The target is a bacterial HicA family toxin from a type II toxin-antitoxin system.

Target sequence: MKAADVITSLEGAGWVEVRQAGSHKQFKHPTNPNVVTVPVHGSRDLPIGTLKSIERKSGLTLRP

Starting antibody Fv, with each chain numbered sequentially: VH: QVQLVQSGAEVKKPGASVKVSCKAFGYTFTDHMIHWVRQAPGQGLEWVGWIDPKGGDTNYAQKFQGRVTMTRDTSISTAYMELSRLRSDDTAVYYCAREDSNRLLIDIWGQGTMVTVSS VL: DIQMTQSPSSVSASVGDRVTIACRASESILNFVNWYQQRPGKAPQLLIYAASTLQSGVPSRFSGSGSGTDFTLTINSLQPEDFATYYCQQDLSESETFGGGTKLEIK

Predicted starting complex, target first:
């Protein structure tokens, strides 16, 4: 799953990009206290471990 | 414990430069960003910028673009802020502050460094 | 940039009083507001984040509320150590913007 698709899902769920440091975009949510970080390396798919971490922190289901 | 220790007070003339240091203790220096915030006498807090110690990436407030340079030396866990072409309205206490990467919140402040610019 | 306007600029109060400090953002910032306390001669300290969440170790007499553009810090039963300057700060954008501060003085 690509970083752009993950970011679209996060934003659709109320997550807001608050900063980009290098190739990493960082997201906050008004009611979820976690910080979600999405590494953006062109059009490459995110590593499965990164995707699992984003799902855990965001509470989203990103993999069907 | 976790703390930031800054260099001592400086007195400078207009047109000079100043470099303030900020040494980190009690945590992994490269895991957390460092902000610089200044406070002129009797005034509020003014954000200067941040540095990411891991890669050295920086972001400066527009007001300071072209006059400020933020660097770090990871071997001694120290961040630096250099401000050039000083003028009297740069007289302020300069704070470094750590941002907790798990919350994106500034949670630890240095003691401040007074920089006085006078002729 | 997002502007943060604090009011009042100063307030005089007595120990035991209830004090309310206001902060207004120039555009909606959801609940991405933090409050800092700065005692005379000291660095600021984080007090409240996400508009209403107390930082660890902060007494329960402090509370924060609001969302969107209007935010409030309330101190119930003021104590001698609470006489300080209070700053709001938005962290929605990369440019960390502080309010002008509210100085709380002993009456």
């Amino acid at each position: 799953m690509k970083a752009a698709d993950v970011i679209t899902s996060l934003e659709g769920a109320g997550w807001v990009e608050v900063r980009q440091a290098g190739s990493h975009k960082q997201f906050k949510h008004p009611t979820n206290p976690n910080v979600v970080t999405v590494p953006v390396h062109g059009s490459r798919d995110l590593p499965i471990g990164t995707l699992k971490s984003i799902e855990r922190k965001s509470g989203l289901t990103l993999r069907p | 414990q976790v703390q930031l220790v800054q260099s001592g007070a400086e007195v400078k003339k207009p047109g000079a430069s100043v470099k303030v240091s900020c040494k980190a203790f009690g945590y992994t220096f490269t895991d957390h960003m460092i902000h610089w915030v200044r406070q002129a006498p009797g005034q509020g807090l003014e954000w200067v910028g941040w540095i990411d110690p891991k890669g050295g990436d920086t972001n400066y407030a527009q007001k300071f673009q072209g006059r400020v340079t933020m660097t770090r030396d990871t071997s001694i866990s120290t961040a630096y802020m250099e401000l050039s072409r000083l003028r009297s309205d740069d007289t302020a206490v300069y704070y470094c502050a750590r941002e907790d990467s798990n919350r994106l919140l500034i949670d630890i402040w240095g003691q401040g460094t007074m920089v006085t610019v006078s002729s | 940039d997002i502007q943060m306007t604090q009011s009042p600029s100063s307030v005089s109060a007595s120990v035991g009083d209830r004090v309310t400090i206001a902060c207004r953002a120039s555009e909606s910032i959801l609940n991405f507001v933090n409050w800092y306390q700065q005692r005379p001669g000291k660095a600021p300290q984080l007090l409240i984040y996400a508009a209403s969440t107390l930082q660890s170790g902060v007494p329960s007499r402090f509370s924060g509320s609001g969302s969107g553009t209007d935010f409030t810090l309330t101190i119930n039963s003021l104590q001698p150590e609470d006489f300080a300057t209070y700053y709001c700060q938005q962290d929605l954008s990369e440019s960390e913007t502080f309010g002008g501060g509210t100085k709380l003085e002993i009456k």

Every structure and outcome described here is a computed prediction, and nothing has been measured.

Q: What does heavy-chain Asn102Met, in CDR-H3, do to the starting design?

A: It is predicted to be harmless, with no gain either. Asparagine only grazes the target's Val35, and so does methionine, which suggests that a more hydrophobic side chain finds little to bury here. The starting sequence remains the working design, the best so far and the basis for each comparison.

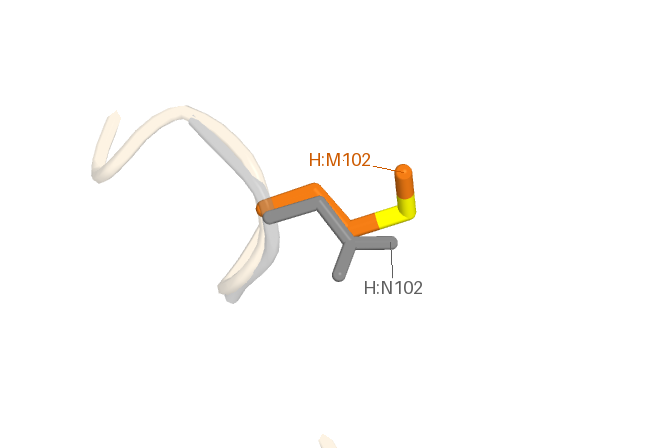
Heavy-chain Asn102Met is shown with the old side chain gray and the new one orange; target residues, blue in these close-ups, are too distant to appear here. The close-ups each come from a single predicted structure, whose polar contacts are dashed; some don't hold up in repeat predictions, and the text doesn't count them.

Q: How does light-chain Asp91Asn, in CDR-L3, fare?

A: It is predicted to impair binding. Aspartate forms a salt bridge with the target's Lys28, whereas asparagine offers only a hydrogen bond. The two side chains are nearly the same shape, so the missing negative charge is the likely cause. Aspartate stays.

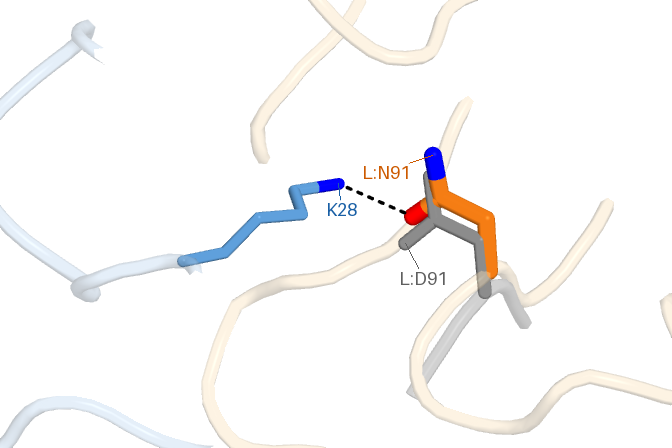
Light-chain Asp91Asn is shown with the target's Lys28.

Q: What about heavy-chain Met33Asp + Ile106Leu, in CDR-H1 and CDR-H3?

A: The pair underperforms in silico and is dropped. Position 33 trades packing against the target's Arg19 for a salt bridge with it, while position 106 makes no lasting target contact in either form. A new salt bridge may not repay the cost of stripping water from its charges, although either substitution could be responsible.

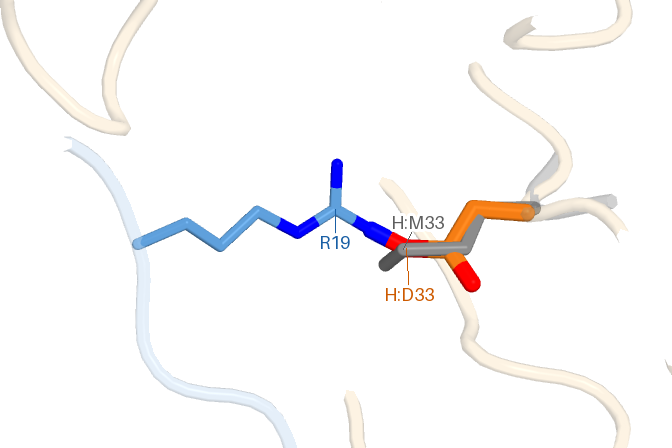
Heavy-chain Met33Asp is shown with the target's Arg19.

Q: What follows from light-chain Phe32Gly + Glu94Trp, in CDR-L1 and CDR-L3?

A: The modelled interface deteriorates sharply. Phe32 rests against the target's Val16, Lys28, His29 and Pro30, while Glu94 lies against the target's Arg19 and hydrogen-bonds to the backbone of its Gln20. The variant cannot be placed reliably on the target. Losing the ring, adding a bulky tryptophan, or both could explain this, and neither substitution is kept.

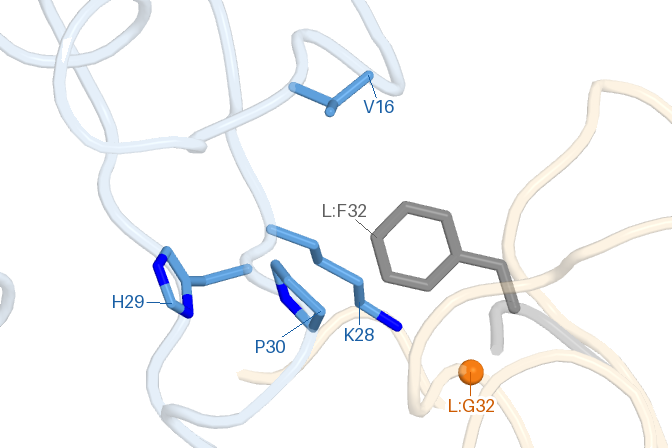
Light-chain Phe32Gly is shown with the target's Val16, Lys28, His29 and Pro30.

Q: How does heavy-chain Asp52Gly, in CDR-H2, compare?

A: It is expected to reduce affinity, so aspartate stays. Aspartate only brushes the target's Ala21, and glycine has no persistent contact. So small a loss hardly explains the result; perhaps glycine also loosens the loop.

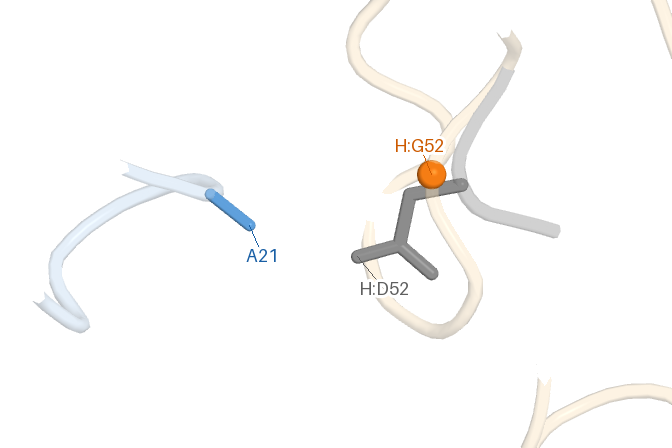
Heavy-chain Asp52Gly is shown with the target's Ala21.

Q: What happens with heavy-chain Met33Pro?

A: Predicted binding is essentially unchanged, and the working design stands. Methionine lies against the target's Arg19, which proline only just reaches. Close packing from this position therefore seems dispensable.

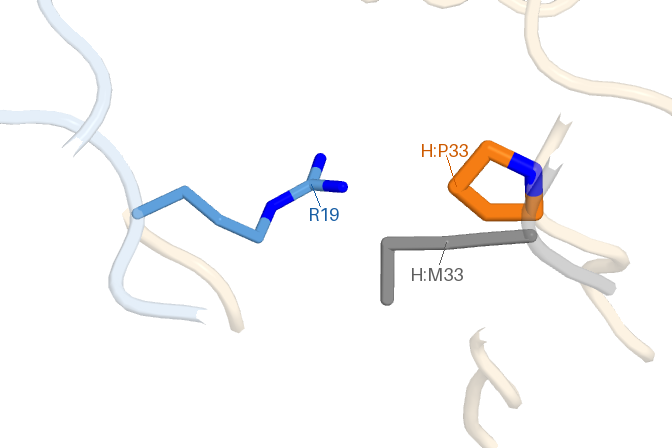
Heavy-chain Met33Pro is shown with the target's Arg19.

Q: What comes of heavy-chain Leu104Thr + light-chain Glu94His?

A: The combination is predicted to be very harmful and is discarded. Leu104, in CDR-H3, nestles against the target's Gln26, Lys28 and Val35, and light-chain Glu94 meets the target's Arg19 and Gln20. With both replaced, no dependable binding arrangement emerges. Threonine is shorter and more polar than leucine, and histidine lacks glutamate's negative charge, but their effects cannot be separated.

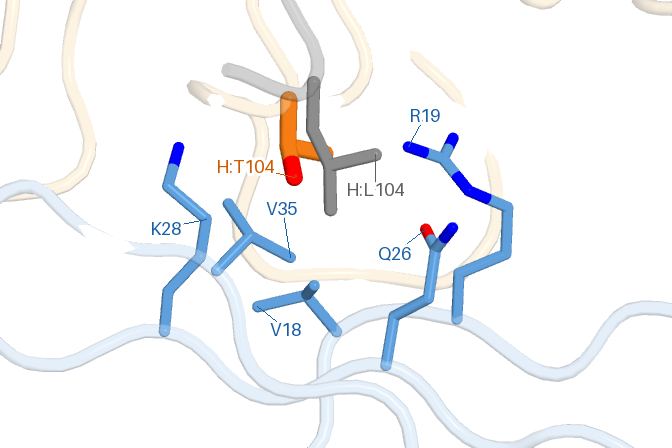
Heavy-chain Leu104Thr is shown with the target's Val18, Arg19, Gln26, Lys28 and Val35.

Q: How does light-chain Leu92Met, in CDR-L3, fare?

A: It is predicted to improve binding. Both side chains sit against the target's Val16, but contacts appear elsewhere: light-chain Phe32 reaches the target's Val18, and light-chain Glu96 forms a salt bridge with the target's Arg19. Unbranched, flexible methionine may let the neighbouring residues settle closer. Met92 joins the working design.

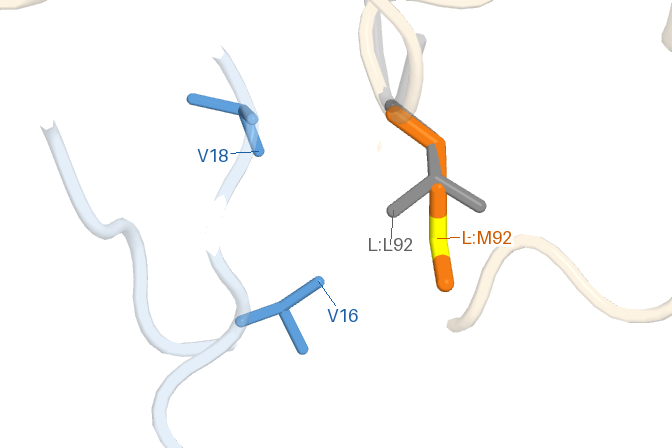
Light-chain Leu92Met is shown with the target's Val16 and Val18.

Q: What does heavy-chain Leu104Glu do?

A: It is expected to reduce affinity greatly. Leucine fits against the target's Gln26, Lys28 and Val35, whereas the glutamate variant yields no trustworthy model of the complex. A nearby lysine does not guarantee that an acid will suit, because much of lysine's side chain is hydrocarbon. This spot appears to want nonpolar packing, and leucine stays.

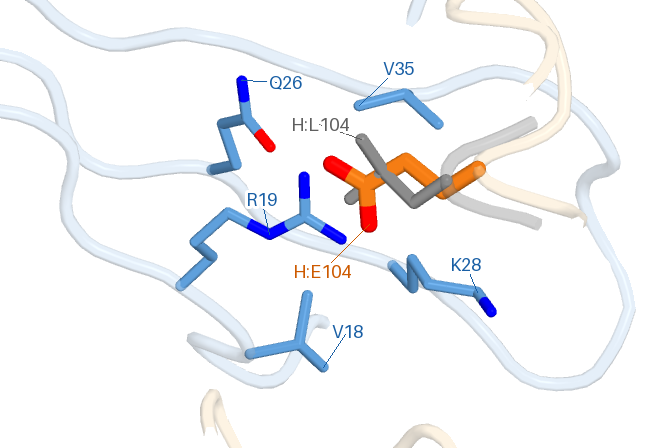
Heavy-chain Leu104Glu is shown with the target's Val18, Arg19, Gln26, Lys28 and Val35.

Q: What about heavy-chain Glu99Asp + Leu105Ile, both in CDR-H3?

A: This design outperforms the working design in silico, and both substitutions carry forward. The shorter acid keeps the salt bridge with the target's Arg19, and Ile105 skims the target's Lys28, where leucine has no stable contact. Arg19 also exchanges packing against heavy-chain Trp50 for packing against heavy-chain Leu104. The fit around the arginine may be better, but neither substitution can be credited alone.

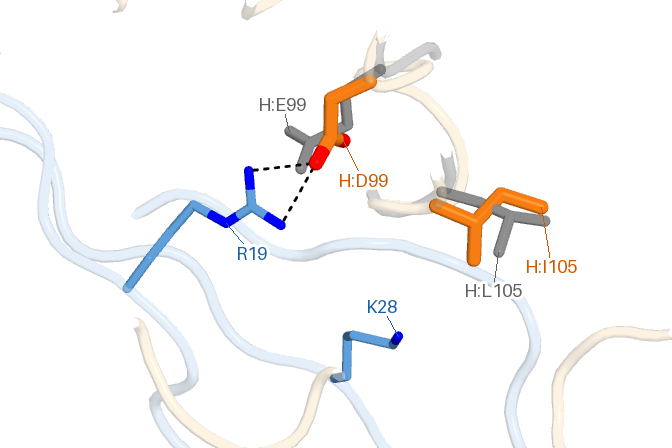
Heavy-chain Glu99Asp + Leu105Ile is shown with the target's Arg19 and Lys28.

Q: How does light-chain Glu96Asp, in CDR-L3, compare?

A: It is predicted to be harmless, and the working design keeps glutamate. The salt bridge to the target's Arg19 disappears, leaving aspartate without a regular partner on the target. That bridge seems to add little, possibly because heavy-chain Asp99 already pairs with the same arginine.

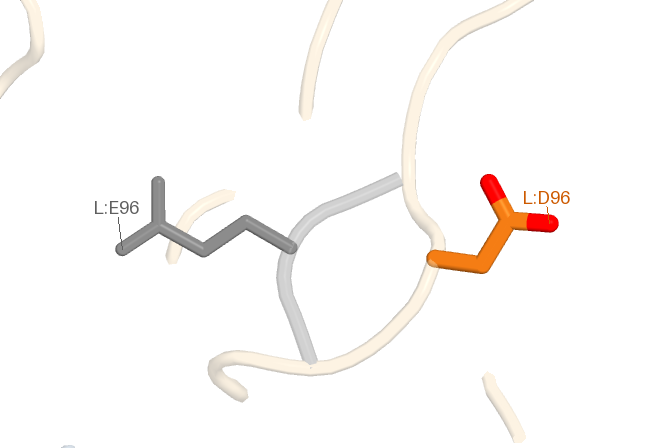
Light-chain Glu96Asp is shown with the old binder laid onto the new pose and no target residue near enough to draw.

Q: What happens with heavy-chain Asp52Arg?

A: The modelled interface deteriorates, and aspartate is retained. In the working design it now rests against the target's Ala21, as does arginine, so the contacts do not explain the loss. Since glycine also underperforms, the negative charge or the way aspartate supports its loop may matter.

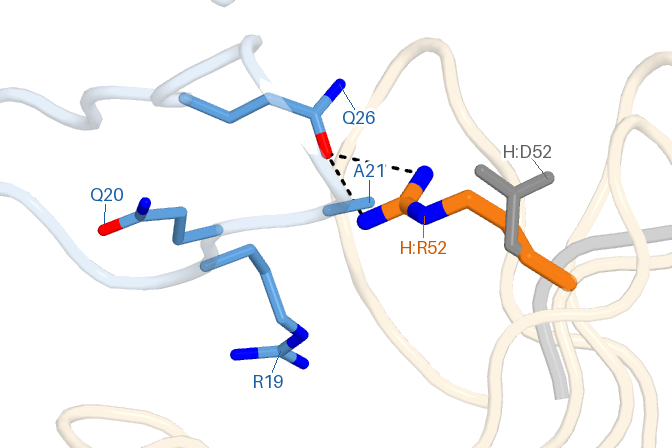
Heavy-chain Asp52Arg is shown with the target's Arg19, Gln20, Ala21 and Gln26.

Q: What is the effect of light-chain Phe32Tyr?

A: It is predicted to impair binding severely and is set aside. Phenylalanine lies among the target's Val16, Val18, Lys28, His29 and Pro30, but with tyrosine the antibody's placement becomes uncertain. The only addition is a hydroxyl group, which suggests a snug site with no room or no polar partner for it.

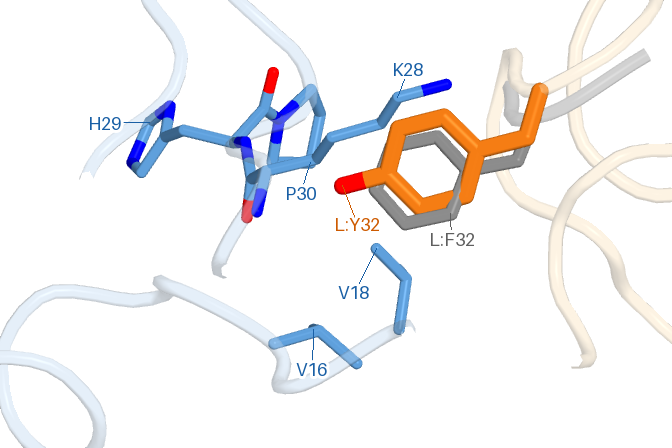
Light-chain Phe32Tyr is shown with the target's Val16, Val18, Lys28, His29 and Pro30.

Q: And light-chain Phe32Val?

A: It underperforms by a wide margin in silico, so phenylalanine stays. No reliable complex is predicted. Valine is hydrophobic, but it is probably too short to span the target's surface from Val16 and Val18 to Pro30 as the ring does.

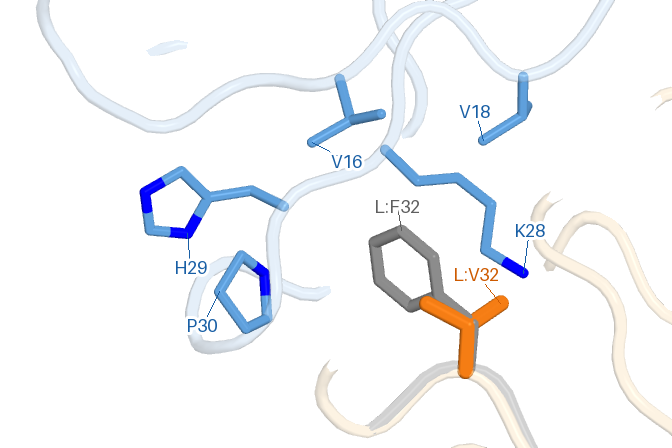
Light-chain Phe32Val is laid onto the earlier design's pose, with the target's Val16, Val18, Lys28, His29 and Pro30.

Q: What does light-chain Met92Trp do?

A: It is predicted to be harmful, and methionine remains. Tryptophan still meets the target's Val16, but light-chain Phe32 loses its contact with the target's Pro30. Taken with the leucine result, this suggests that position 92 influences how the nearby phenylalanine sits, and that a flexible side chain accommodates it best.

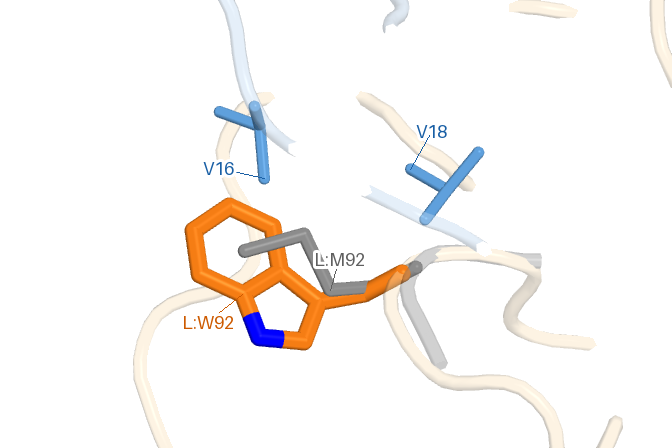
Light-chain Met92Trp is shown with the target's Val16 and Val18.

Q: How does light-chain Phe32Ala fare?

A: It is expected to reduce affinity steeply and is not kept. The prediction settles on no convincing arrangement. A methyl group presumably cannot replace the ring's broad contact with the target's Val16, Val18, Lys28, His29 and Pro30.

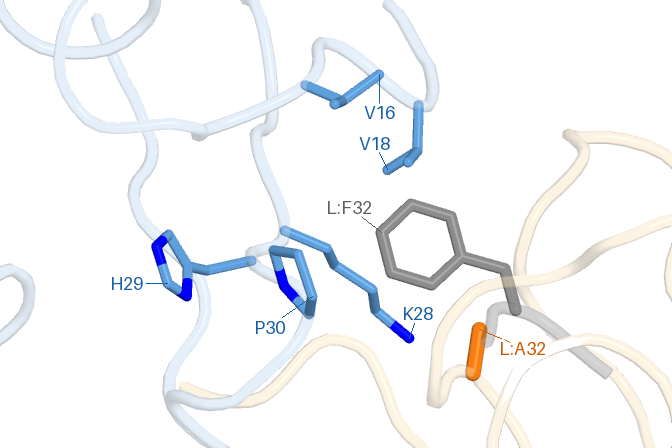
Light-chain Phe32Ala is shown with the target's Val16, Val18, Lys28, His29 and Pro30.

Q: What about light-chain Ser95Pro, in CDR-L3?

A: It is expected to enhance affinity and enters the working design. Neither serine nor proline holds a contact with the target, so the effect appears indirect. Heavy-chain Leu104 gains a backbone hydrogen bond to the target's Lys28 while losing its packing against Arg19, and light-chain Glu94 lets go of the target's Arg19 and Gln20. Proline restricts the backbone and may hold the loop in a shape that seats the antibody better overall.

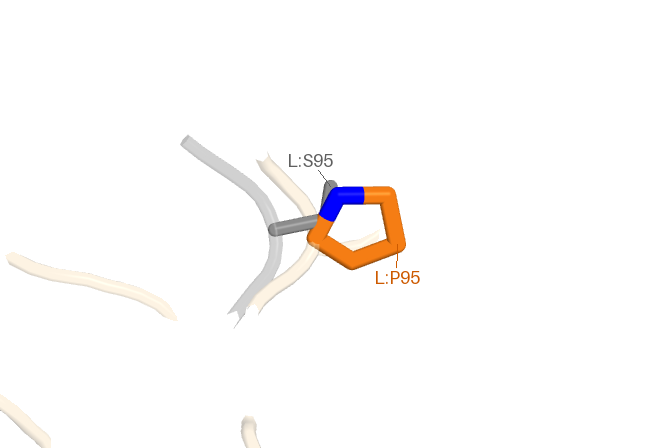
Light-chain Ser95Pro is shown with no target residue near enough to draw.

Q: What comes of heavy-chain Leu104Thr + light-chain Asn31Trp?

A: The modelled interface deteriorates drastically, and the working design stands. Leu104 supplies packing against the target's Gln26, Lys28 and Val35, along with its backbone hydrogen bond. Asn31, in CDR-L1, leans on the target's Pro30 and hydrogen-bonds to its backbone. The variant has no credible docked position. Both designs containing Leu104Thr fare poorly, but each carries another substitution, so threonine's share is unknown.

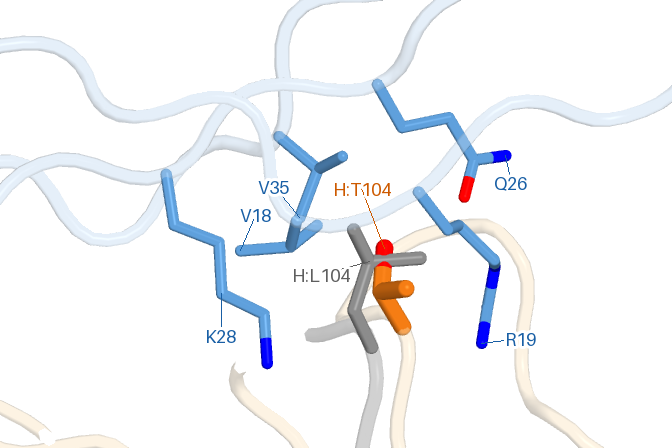
Heavy-chain Leu104Thr is shown with the target's Val18, Arg19, Gln26, Lys28 and Val35.

The best design of the series carries heavy-chain Glu99Asp + Leu105Ile and light-chain Leu92Met + Ser95Pro. It far outperforms the starting design in silico, and its interface is predicted with confidence.

Final sequence: VH: QVQLVQSGAEVKKPGASVKVSCKAFGYTFTDHMIHWVRQAPGQGLEWVGWIDPKGGDTNYAQKFQGRVTMTRDTSISTAYMELSRLRSDDTAVYYCARDDSNRLIIDIWGQGTMVTVSS VL: DIQMTQSPSSVSASVGDRVTIACRASESILNFVNWYQQRPGKAPQLLIYAASTLQSGVPSRFSGSGSGTDFTLTINSLQPEDFATYYCQQDMSEPETFGGGTKLEIK

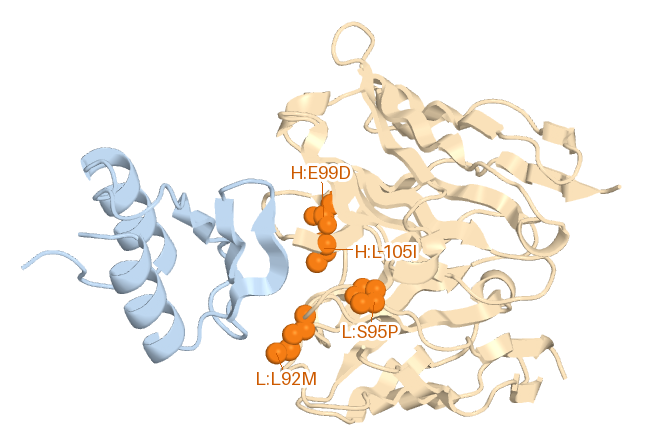
The whole final complex is shown with the target pale blue, the binder pale orange and the side chains that differ from the start as orange spheres.

What, then, does this target want from a binder? The predictions favor closely fitted nonpolar side chains alongside well-placed acids. Light-chain Phe32 covers the target's Val16, Val18, Lys28, His29 and Pro30, and heavy-chain Leu104 covers its Gln26, Lys28 and Val35. Light-chain Asp91 pairs with the target's Lys28, and heavy-chain Asp99 with its Arg19. Around these, light-chain Leu30 and Asn31 hold the target's Pro30, while heavy-chain Met33, Trp50 and Asp57 meet its Arg19, Ala21 and Gly22 backbone, respectively. In supporting roles, the predictions prefer methionine at light-chain 92, proline at light-chain 95 and aspartate at heavy-chain 52.

They argue against shrinking light-chain Phe32 or adding a hydroxyl to it, placing an acid at heavy-chain 104, neutralizing light-chain Asp91, and putting a bulky ring at light-chain 92. They also give no reason to surround the target's Arg19 with more acids: the design that adds a salt bridge from heavy-chain 33 underperforms, and losing the one from light-chain 96 is predicted to be harmless.